Minibinder variants against a Bacteroidota cytidine deaminase

This site on a Bacteroidota cytidine deaminase poses a mixed chemical problem. An exposed strand edge offers backbone hydrogen bonds, while the hydrophobic surface beside it is bordered by charges of both signs. All structures and outcomes here are computational predictions, not laboratory measurements.

Target sequence: MNRSTLTIDYTETSKNNLGPEDIELLEQAVKAAESAYAPYSQFRVGAAVRLDNGQVLCGNNQENASFPAGICAERSVVFYAHANFPANRILTIAITASPCGVCRQVLLESEKRGGVPIRVLLAAGEQVLIFKSVKDLLPFGFDSF

Starting 63-residue minibinder: MKNKFDDEEVPFTEESAELLFDALEKDEVDVEFEDEDNIYIIYARKEDGKIIIDVERYPKEDR

A model of the two together, with the target as the first chain:
């Protein structure tokens, strides 16, 4: 028998306790979910990132009948940010649902590229979960190659 | 880096990806899964603003 222990710190708070930039980011993520294309799952997800230049960028899930051709909200906004603002770092991401393992891996790579932690805001009903880094979302994940 | 047992990583499962949020909602959860060689038991609990994840691995070669 082998044993391993991991501890993840988080903050759970109401939306009213967030600072104005975090409230705005979360609201943008919620708004972005409204235009998601999710006819197969009927589960719409939005994401928003704030860059170190102050810009806010949004993404949402775009499904496909060929499931591998679909893209999650987090990947849509992160890939757009890297493609269009390659000199900037992502500082914070707000997401309206728990990211899947693939999306967590993409976020971890983005954090590594930027060299600074990416704060995570997750909507959970009337509460918001705050993680200090995307590393806290990937207790079990695929290896980076 | 990620959860590992010495030189091996815990296998990816959809259950392990969701364990974090189950613990936040339920205070304590456990899940059991296996691969070809091992049985894994994951205990996750919420404790004073932390999520504690304990993973136990049991080799299947005992028969």
């Amino acid at each position: 028998m082998n044993r391993s222990t991991l501890t993840i710190d988080y903050t759970e708070t109401s939306k009213n306790n967030l600072g104005p930039e975090d409230i705005e980011l979360l609201e943008q993520a919620v708004k972005a979910a409204e235009s998601a294309y999710a006819p197969y799952s009927q589960f719409r997800v939005g994401a928003a990132v704030r860059l170190d230049n102050g810009q806010v960028l949004c993404g949402n899930n775009q499904e496909n009948a060929s499931f591998p051709a679909g893209i999650c909200a987090e990947r849509s906004v992160v890939f757009y940010a890297h493609a269009n603002f390659p000199a900037n770092r992502i500082l914070t991401i707000a997401i309206t649902a728990s990211p899947c393992g693939v999306c967590r891996q993409v976020l971890l790579e983005s954090e590594k590229r930027g060299g600074v932690p990416i704060r995570v805001l997750l909507a959970a009903g009337e509460q918001v979960l705050i993680f200090k880094s995307v590393k806290d979302l990937l207790p079990f994940g695929f290896d980076s190659f | 880096m990620k959860n590992k047992f010495d030189d091996e990583e815990v296998p990816f499962t959809e259950e392990s990806a969701e364990l974090l949020f189950d613990a936040l909602e339920k205070d304590e959860v456990d899940v059991e899964f296996e691969d070809e060689d091992n049985i894994y038991i994951i205990y996750a609990r919420k404790e004073d603003g932390k999520i504690i994840i304990d993973v136990e691995r049991y080799p299947k070669e005992d028969r």

The binder's fifth strand initially pairs with the target's N-terminal strand, and its helix lies against target Arg104, Leu137 and Phe140. Each variant is made from the running best, initially the starting design, and compared with it. Edits carry forward only when a variant ranks higher. Residues belong to the binder unless marked as the target's.

Variant 1. Phe12→Glu/Ala17→Asp/Phe21→Met alters a loop contact with target Gly101, a helix backbone hydrogen bond to target Arg104, and a ring lying against target Ser98, Pro99, Arg104 and Leu122. The rank is essentially unchanged. Glu12 and Asp17 only graze the target, and Met21 retains just target Ser98. The contacts do not explain this tolerance.

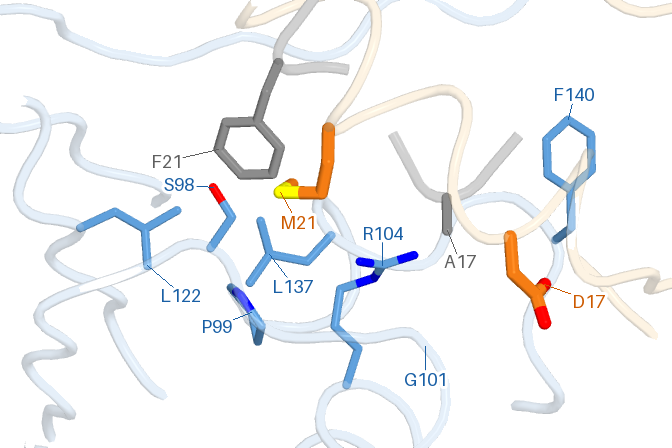
Phe21→Met/Ala17→Asp near target Ser98 and Arg104, with old side chains gray, new ones orange and target residues blue. These views use one predicted model apiece and draw its polar contacts as dashes; the discussion ignores those that don't recur across predictions.

Variant 2. Phe5→Ile/Gly49→Asn changes a first-strand residue touching target Asn2, Arg3 and Ser4, and a loop residue backbone-bonded to target Tyr10. Computed binding holds about level. Ile5 meets target Ser4, Leu6 and Phe140, perhaps replacing the lost packing, and Asn49 keeps the backbone bond.

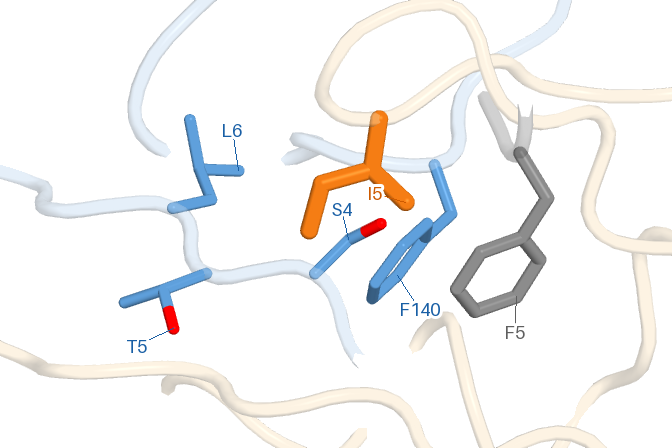
Phe5→Ile near target Ser4, Leu6 and Phe140, with the old binder overlaid on the new pose.

Variant 3. Ala17→Asp/Leu20→Ile/Val55→Met edits helix positions touching target Arg104, Phe131 and Leu137, and a fifth-strand contact with target Phe140. The variant ranks about the same. Asp17 gains a salt bridge to target Arg104 and Ile20 reaches target Ile8 and Pro139, but Met55 leaves target Phe140, so gains and losses may cancel.

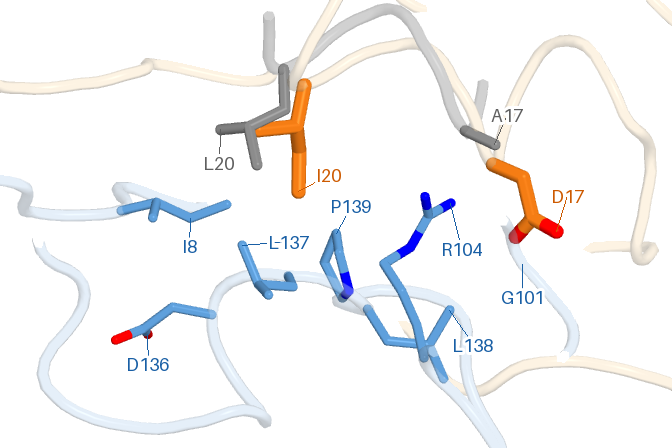
Leu20→Ile/Ala17→Asp near target Ile8, Arg104 and Leu137.

Variant 4. Ala17→Asp/Ile51→Val changes the alanine bonded to target Arg104 and a fifth-strand residue that pairs with target Ile8 and touches target Tyr10. It ranks higher and becomes the running best. Val51 keeps those contacts, while Asp17 adds a salt bridge to target Arg104 and a hydrogen bond to the target Gly101 backbone. Charge pairing probably helps, although neither edit is tested alone.

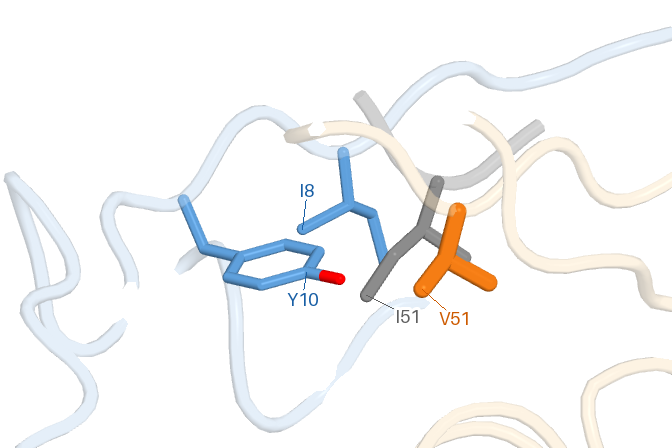
Ile51→Val beside target Ile8 and Tyr10.

Variant 5. Lys2→Arg/Ile42→Gln/Lys46→Phe replaces strand residues resting on target Ser144, Phe140 and Tyr10, respectively. Computed binding goes down sharply, and no reliable pose emerges. A polar glutamine beside target Phe140 is one possible cause.

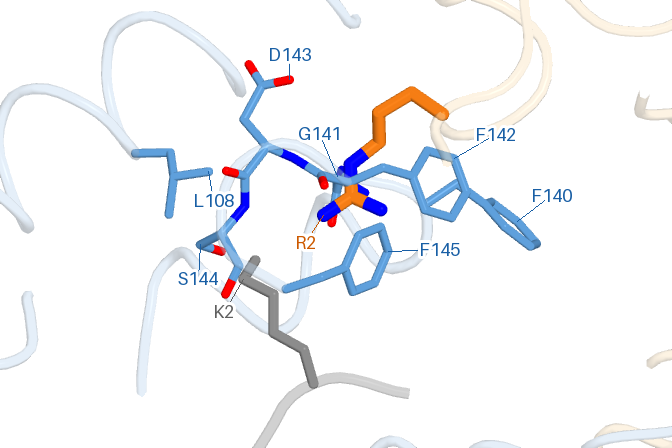
Lys2→Arg near target Phe142 and Ser144, overlaid on the earlier design's pose.

Variant 6. Val10→Arg/Lys46→Glu changes strand residues that contact target Phe140 and Tyr10, respectively. The pair is computed to be strongly unfavorable, and the binder cannot be placed with confidence. Burying arginine's charge against a hydrophobic patch may be costly, though the charge reversal could also matter.

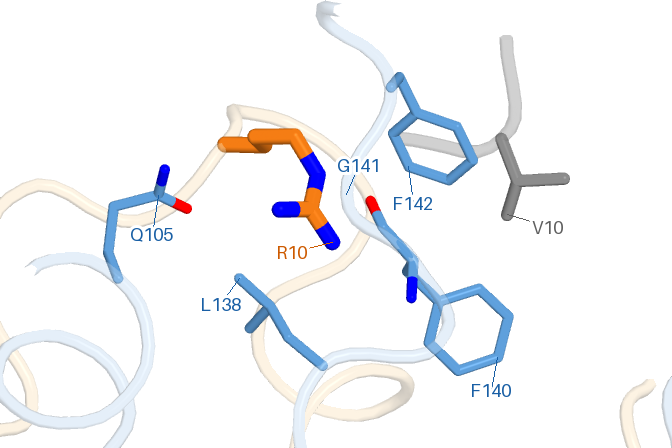
Val10→Arg near target Leu138 and Phe140, overlaid on the earlier design's pose.

Variant 7. Asn3→Val/Asp6→Gln/Lys50→Ser edits two residues with no persistent contact in the running best, plus a fifth-strand lysine touching target Thr7. Computed binding goes up greatly, and all three edits carry forward. Val3 nestles against target Phe140, Gly141 and Phe142, Gln6 meets target Leu6, and Ser50 hydrogen-bonds to target Asp9. Both hydrophobic burial and the new polar bond may contribute.

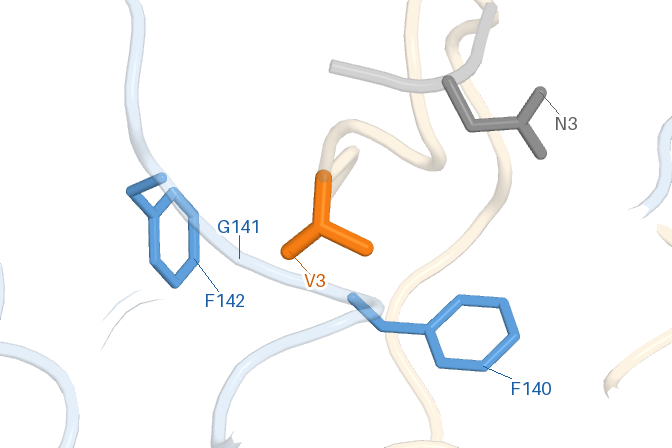
Asn3→Val near target Phe140, Gly141 and Phe142, with the old binder overlaid on the new pose.

Variant 8. Gly49→Ile/Ser50→Arg replaces the glycine paired with target Tyr10 and the serine bonded to target Asp9. It ranks lower. The backbone bond survives and Arg50 forms a salt bridge with target Asp9, so the contacts offer no clear cause. Branched isoleucine may strain the loop.

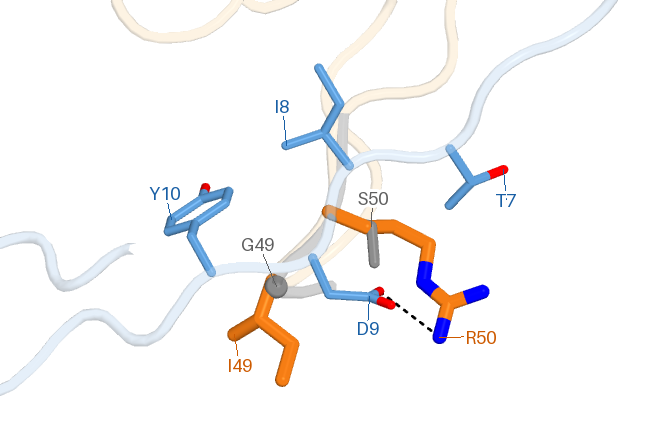
Ser50→Arg/Gly49→Ile beside target Thr7, Asp9 and Tyr10.

Variant 9. Lys4→Ser/Glu8→Leu changes a first-strand lysine hydrogen-bonded to target Gly141 and Ser144, and a second-strand glutamate bonded to target Ser4. The pair is computed to be favorable and joins the running best. Binder Ser4 keeps the backbone bond to target Gly141 and bonds to target Asp143, while Leu8 covers target Asn2 and Ser4. Either change could account for the gain.

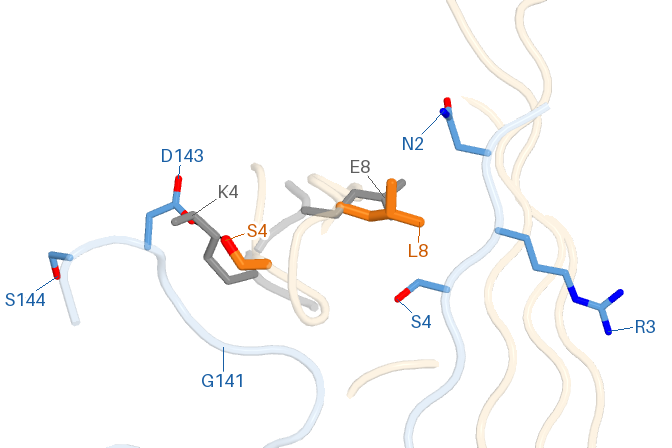
Lys4→Ser/Glu8→Leu near target Asn2, Ser4, Gly141 and Asp143.

Variant 10. Arg57→Leu/Tyr58→Val edits the end of the fifth strand, which contacts target Asn2 and Met1. The rank hardly moves. Of these residues' contacts, only backbone pairing with target Asn2 remains, suggesting that the original side chains contribute little.

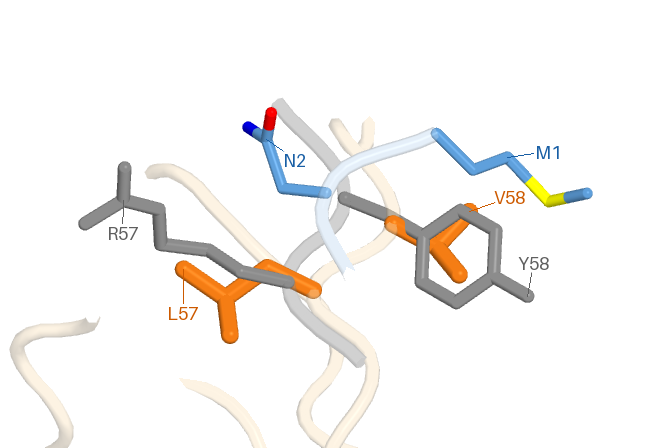
Arg57→Leu/Tyr58→Val beside target Met1 and Asn2.

Variant 11. Lys2→Arg/Phe21→Tyr/Glu47→Asp alters two residues with little or no contact and the ring against target Ser98, Arg104 and Leu122. Computed binding goes down. Tyr21 loses target Leu122, possibly because its hydroxyl fits poorly there.

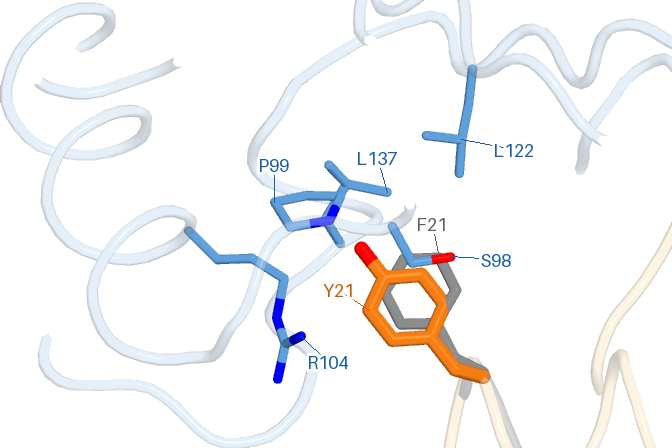
Phe21→Tyr near target Ser98, Arg104 and Leu122.

Variant 12. Phe21→Val/Asp54→His/Glu56→Asn replaces that same ring and two fifth-strand acids salt-bridged to target Arg3. The variant ranks far lower. Val21 reaches only target Ser98, and the bridges disappear. Because Met21 loses similar packing without penalty in variant 1, the missing charges may matter here.

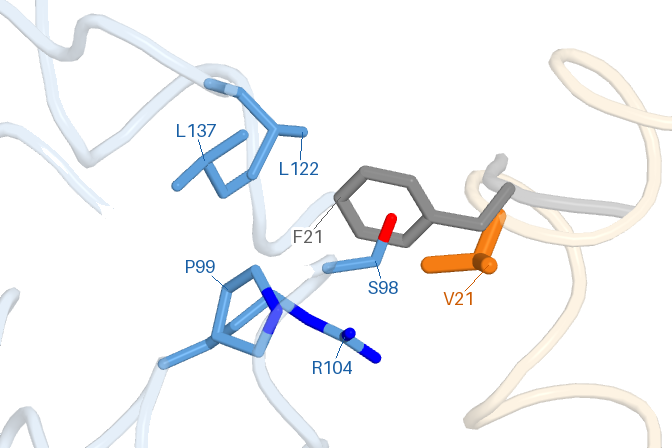
Phe21→Val near target Ser98, Arg104 and Leu122.

Variant 13. Asp17→Gln/Leu24→Ile changes the helix acid paired with target Arg104 and a leucine touching target Tyr10. It is computed to be strongly unfavorable. Ile24 keeps its contact and adds target Leu129, whereas Gln17 trades the salt bridge for a hydrogen bond to the target Phe140 backbone. The lost charge is the likelier cause.

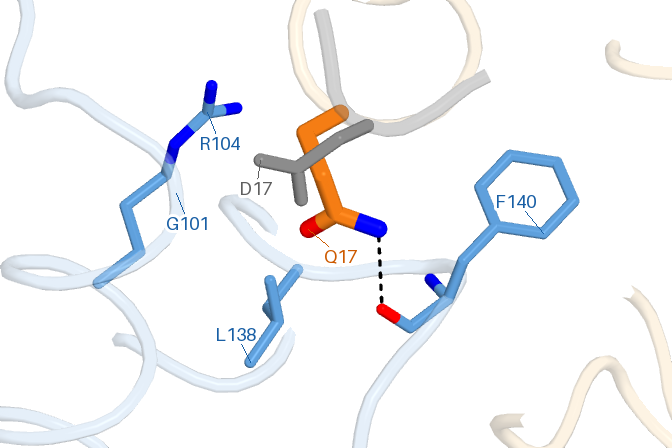
Asp17→Gln near target Gly101, Arg104 and Phe140.

Variant 14. Leu8→Val/Ile53→Met edits the leucine over target Asn2 and Ser4, and a fifth-strand isoleucine against target Pro139 and Phe140. Computed binding goes down steeply. Val8 exchanges target Asn2 for target Leu6, Met53 adds target Ile8, and Phe5 and Gln6 lose some contacts with the target strand. That loosening, or methionine's greater flexibility, may be responsible.

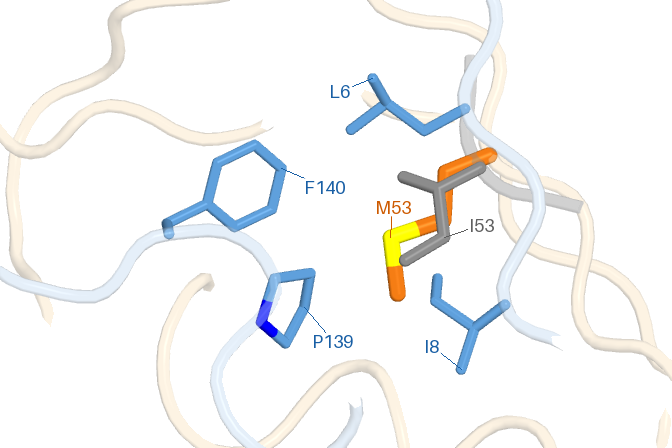
Ile53→Met among target Leu6, Ile8, Pro139 and Phe140.

Variant 15. Glu47→Gln/Ile52→Val/Glu56→Ala changes two residues largely clear of the target and an acid bridged to target Arg3. The result is computed to be roughly neutral. Ala56 still touches that arginine, and its lost bridge appears dispensable, perhaps because Asp54 remains.

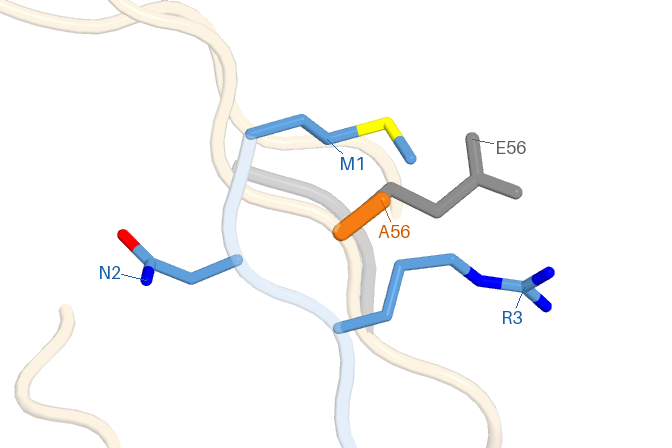
Glu56→Ala beside target Met1, Asn2 and Arg3.

Variant 16. Val3→Ile/Ser50→Met enlarges the valine against target Phe140, Gly141 and Phe142, and the serine bonded to target Asp9. It ranks much lower. Ile3 loses target Gly141, and Met50 rests on target Thr7 without the hydrogen bond. Both positions may suit compact side chains.

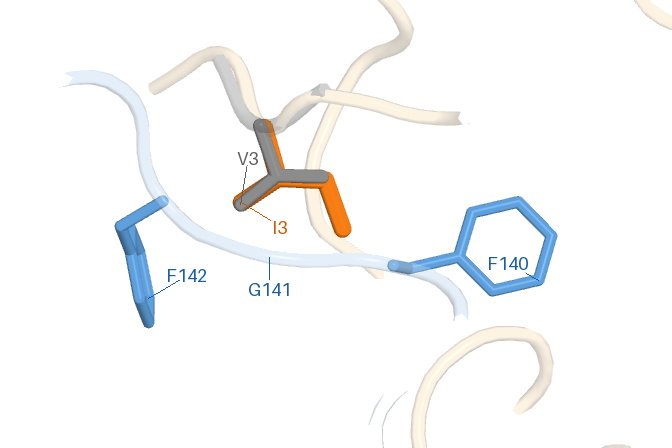
Val3→Ile near target Phe140, Gly141 and Phe142.

Variant 17. Val3→Leu/Phe21→Leu replaces the same valine and the ring touching target Ser98, Arg104 and Leu122. The pair is computed to be highly unfavorable. Leu3 also loses target Gly141, and Leu21 keeps only target Ser98, suggesting a poorer fit at one or both sites.

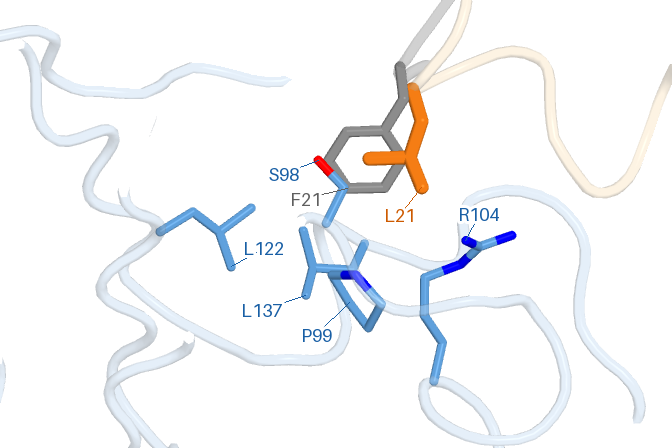
Phe21→Leu near target Ser98, Arg104 and Leu122.

Variant 18. Leu24→Phe/Val51→Lys/Ile52→Leu changes a helix contact with target Tyr10, the backbone partner of target Ile8, and a neighbor that skims the target strand. Computed binding goes down markedly, leaving the pose uncertain. Added bulk or charge near target Tyr10 could disrupt strand pairing.

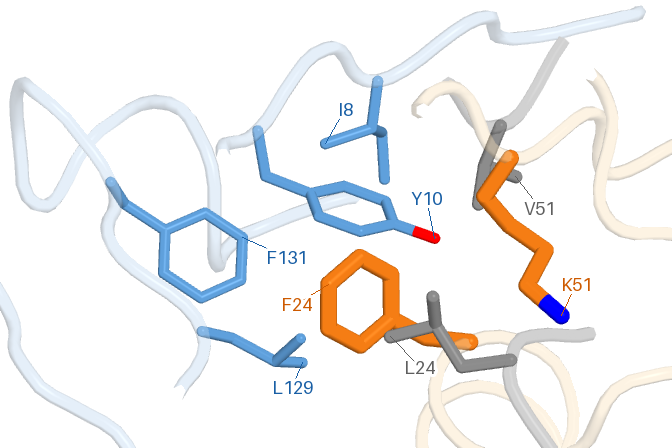
Leu24→Phe/Val51→Lys near target Ile8, Tyr10 and Phe131, overlaid on the earlier design's pose.

Variant 19. Gly49→Arg/Ser50→Ile edits the hydrogen-bond partners of target Tyr10 and Asp9. The variant ranks far lower. Arg49 preserves the backbone bond, but Ile50 only lies against target Thr7. This fits a preference for serine over larger residues at position 50, although that position never changes alone.

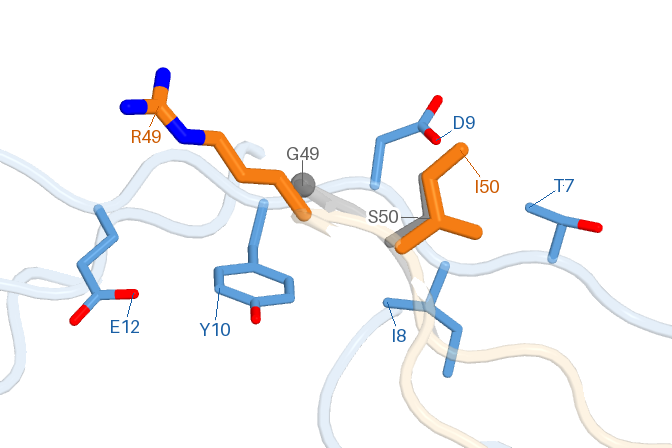
Gly49→Arg/Ser50→Ile beside target Thr7, Asp9 and Tyr10.

The overall best is variant 9, which carries Asn3→Val/Lys4→Ser/Asp6→Gln/Glu8→Leu/Ala17→Asp/Lys50→Ser/Ile51→Val. It ranks far higher than the starting design, and its interface is predicted with confidence.

Final sequence: MKVSFQDLEVPFTEESDELLFDALEKDEVDVEFEDEDNIYIIYARKEDGSVIIDVERYPKEDR

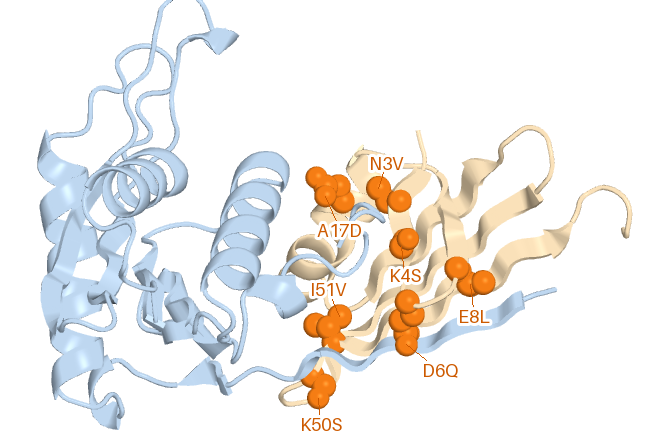
The final complex, with the target pale blue, the binder pale orange and side chains that differ from the start as orange spheres.

The predictions favor a binder whose positions 49, 51, 53, 55 and 57 pair through the backbone with the target's N-terminal strand, and which surrounds target Phe140 with hydrophobic Val3, Phe5, Val10, Leu19, Ile42, Ile53 and Val55. Around this core, they favor acids facing arginines, with Asp17 at target Arg104 and Asp54 at target Arg3, and small hydroxyl side chains facing aspartates, with Ser4 at target Asp143 and Ser50 at target Asp9. Phenylalanine gives the broadest packing at position 21, while the side chains at 56 to 58 appear more tolerant.

Because the edits come in groups, these individual preferences remain inferences. With that limit, the predictions argue against polar or charged residues at positions 10, 42 and 51, enlarging Val3 or Ser50, changing Leu8 and Ile53 together, and removing the negative charge opposite either target arginine entirely.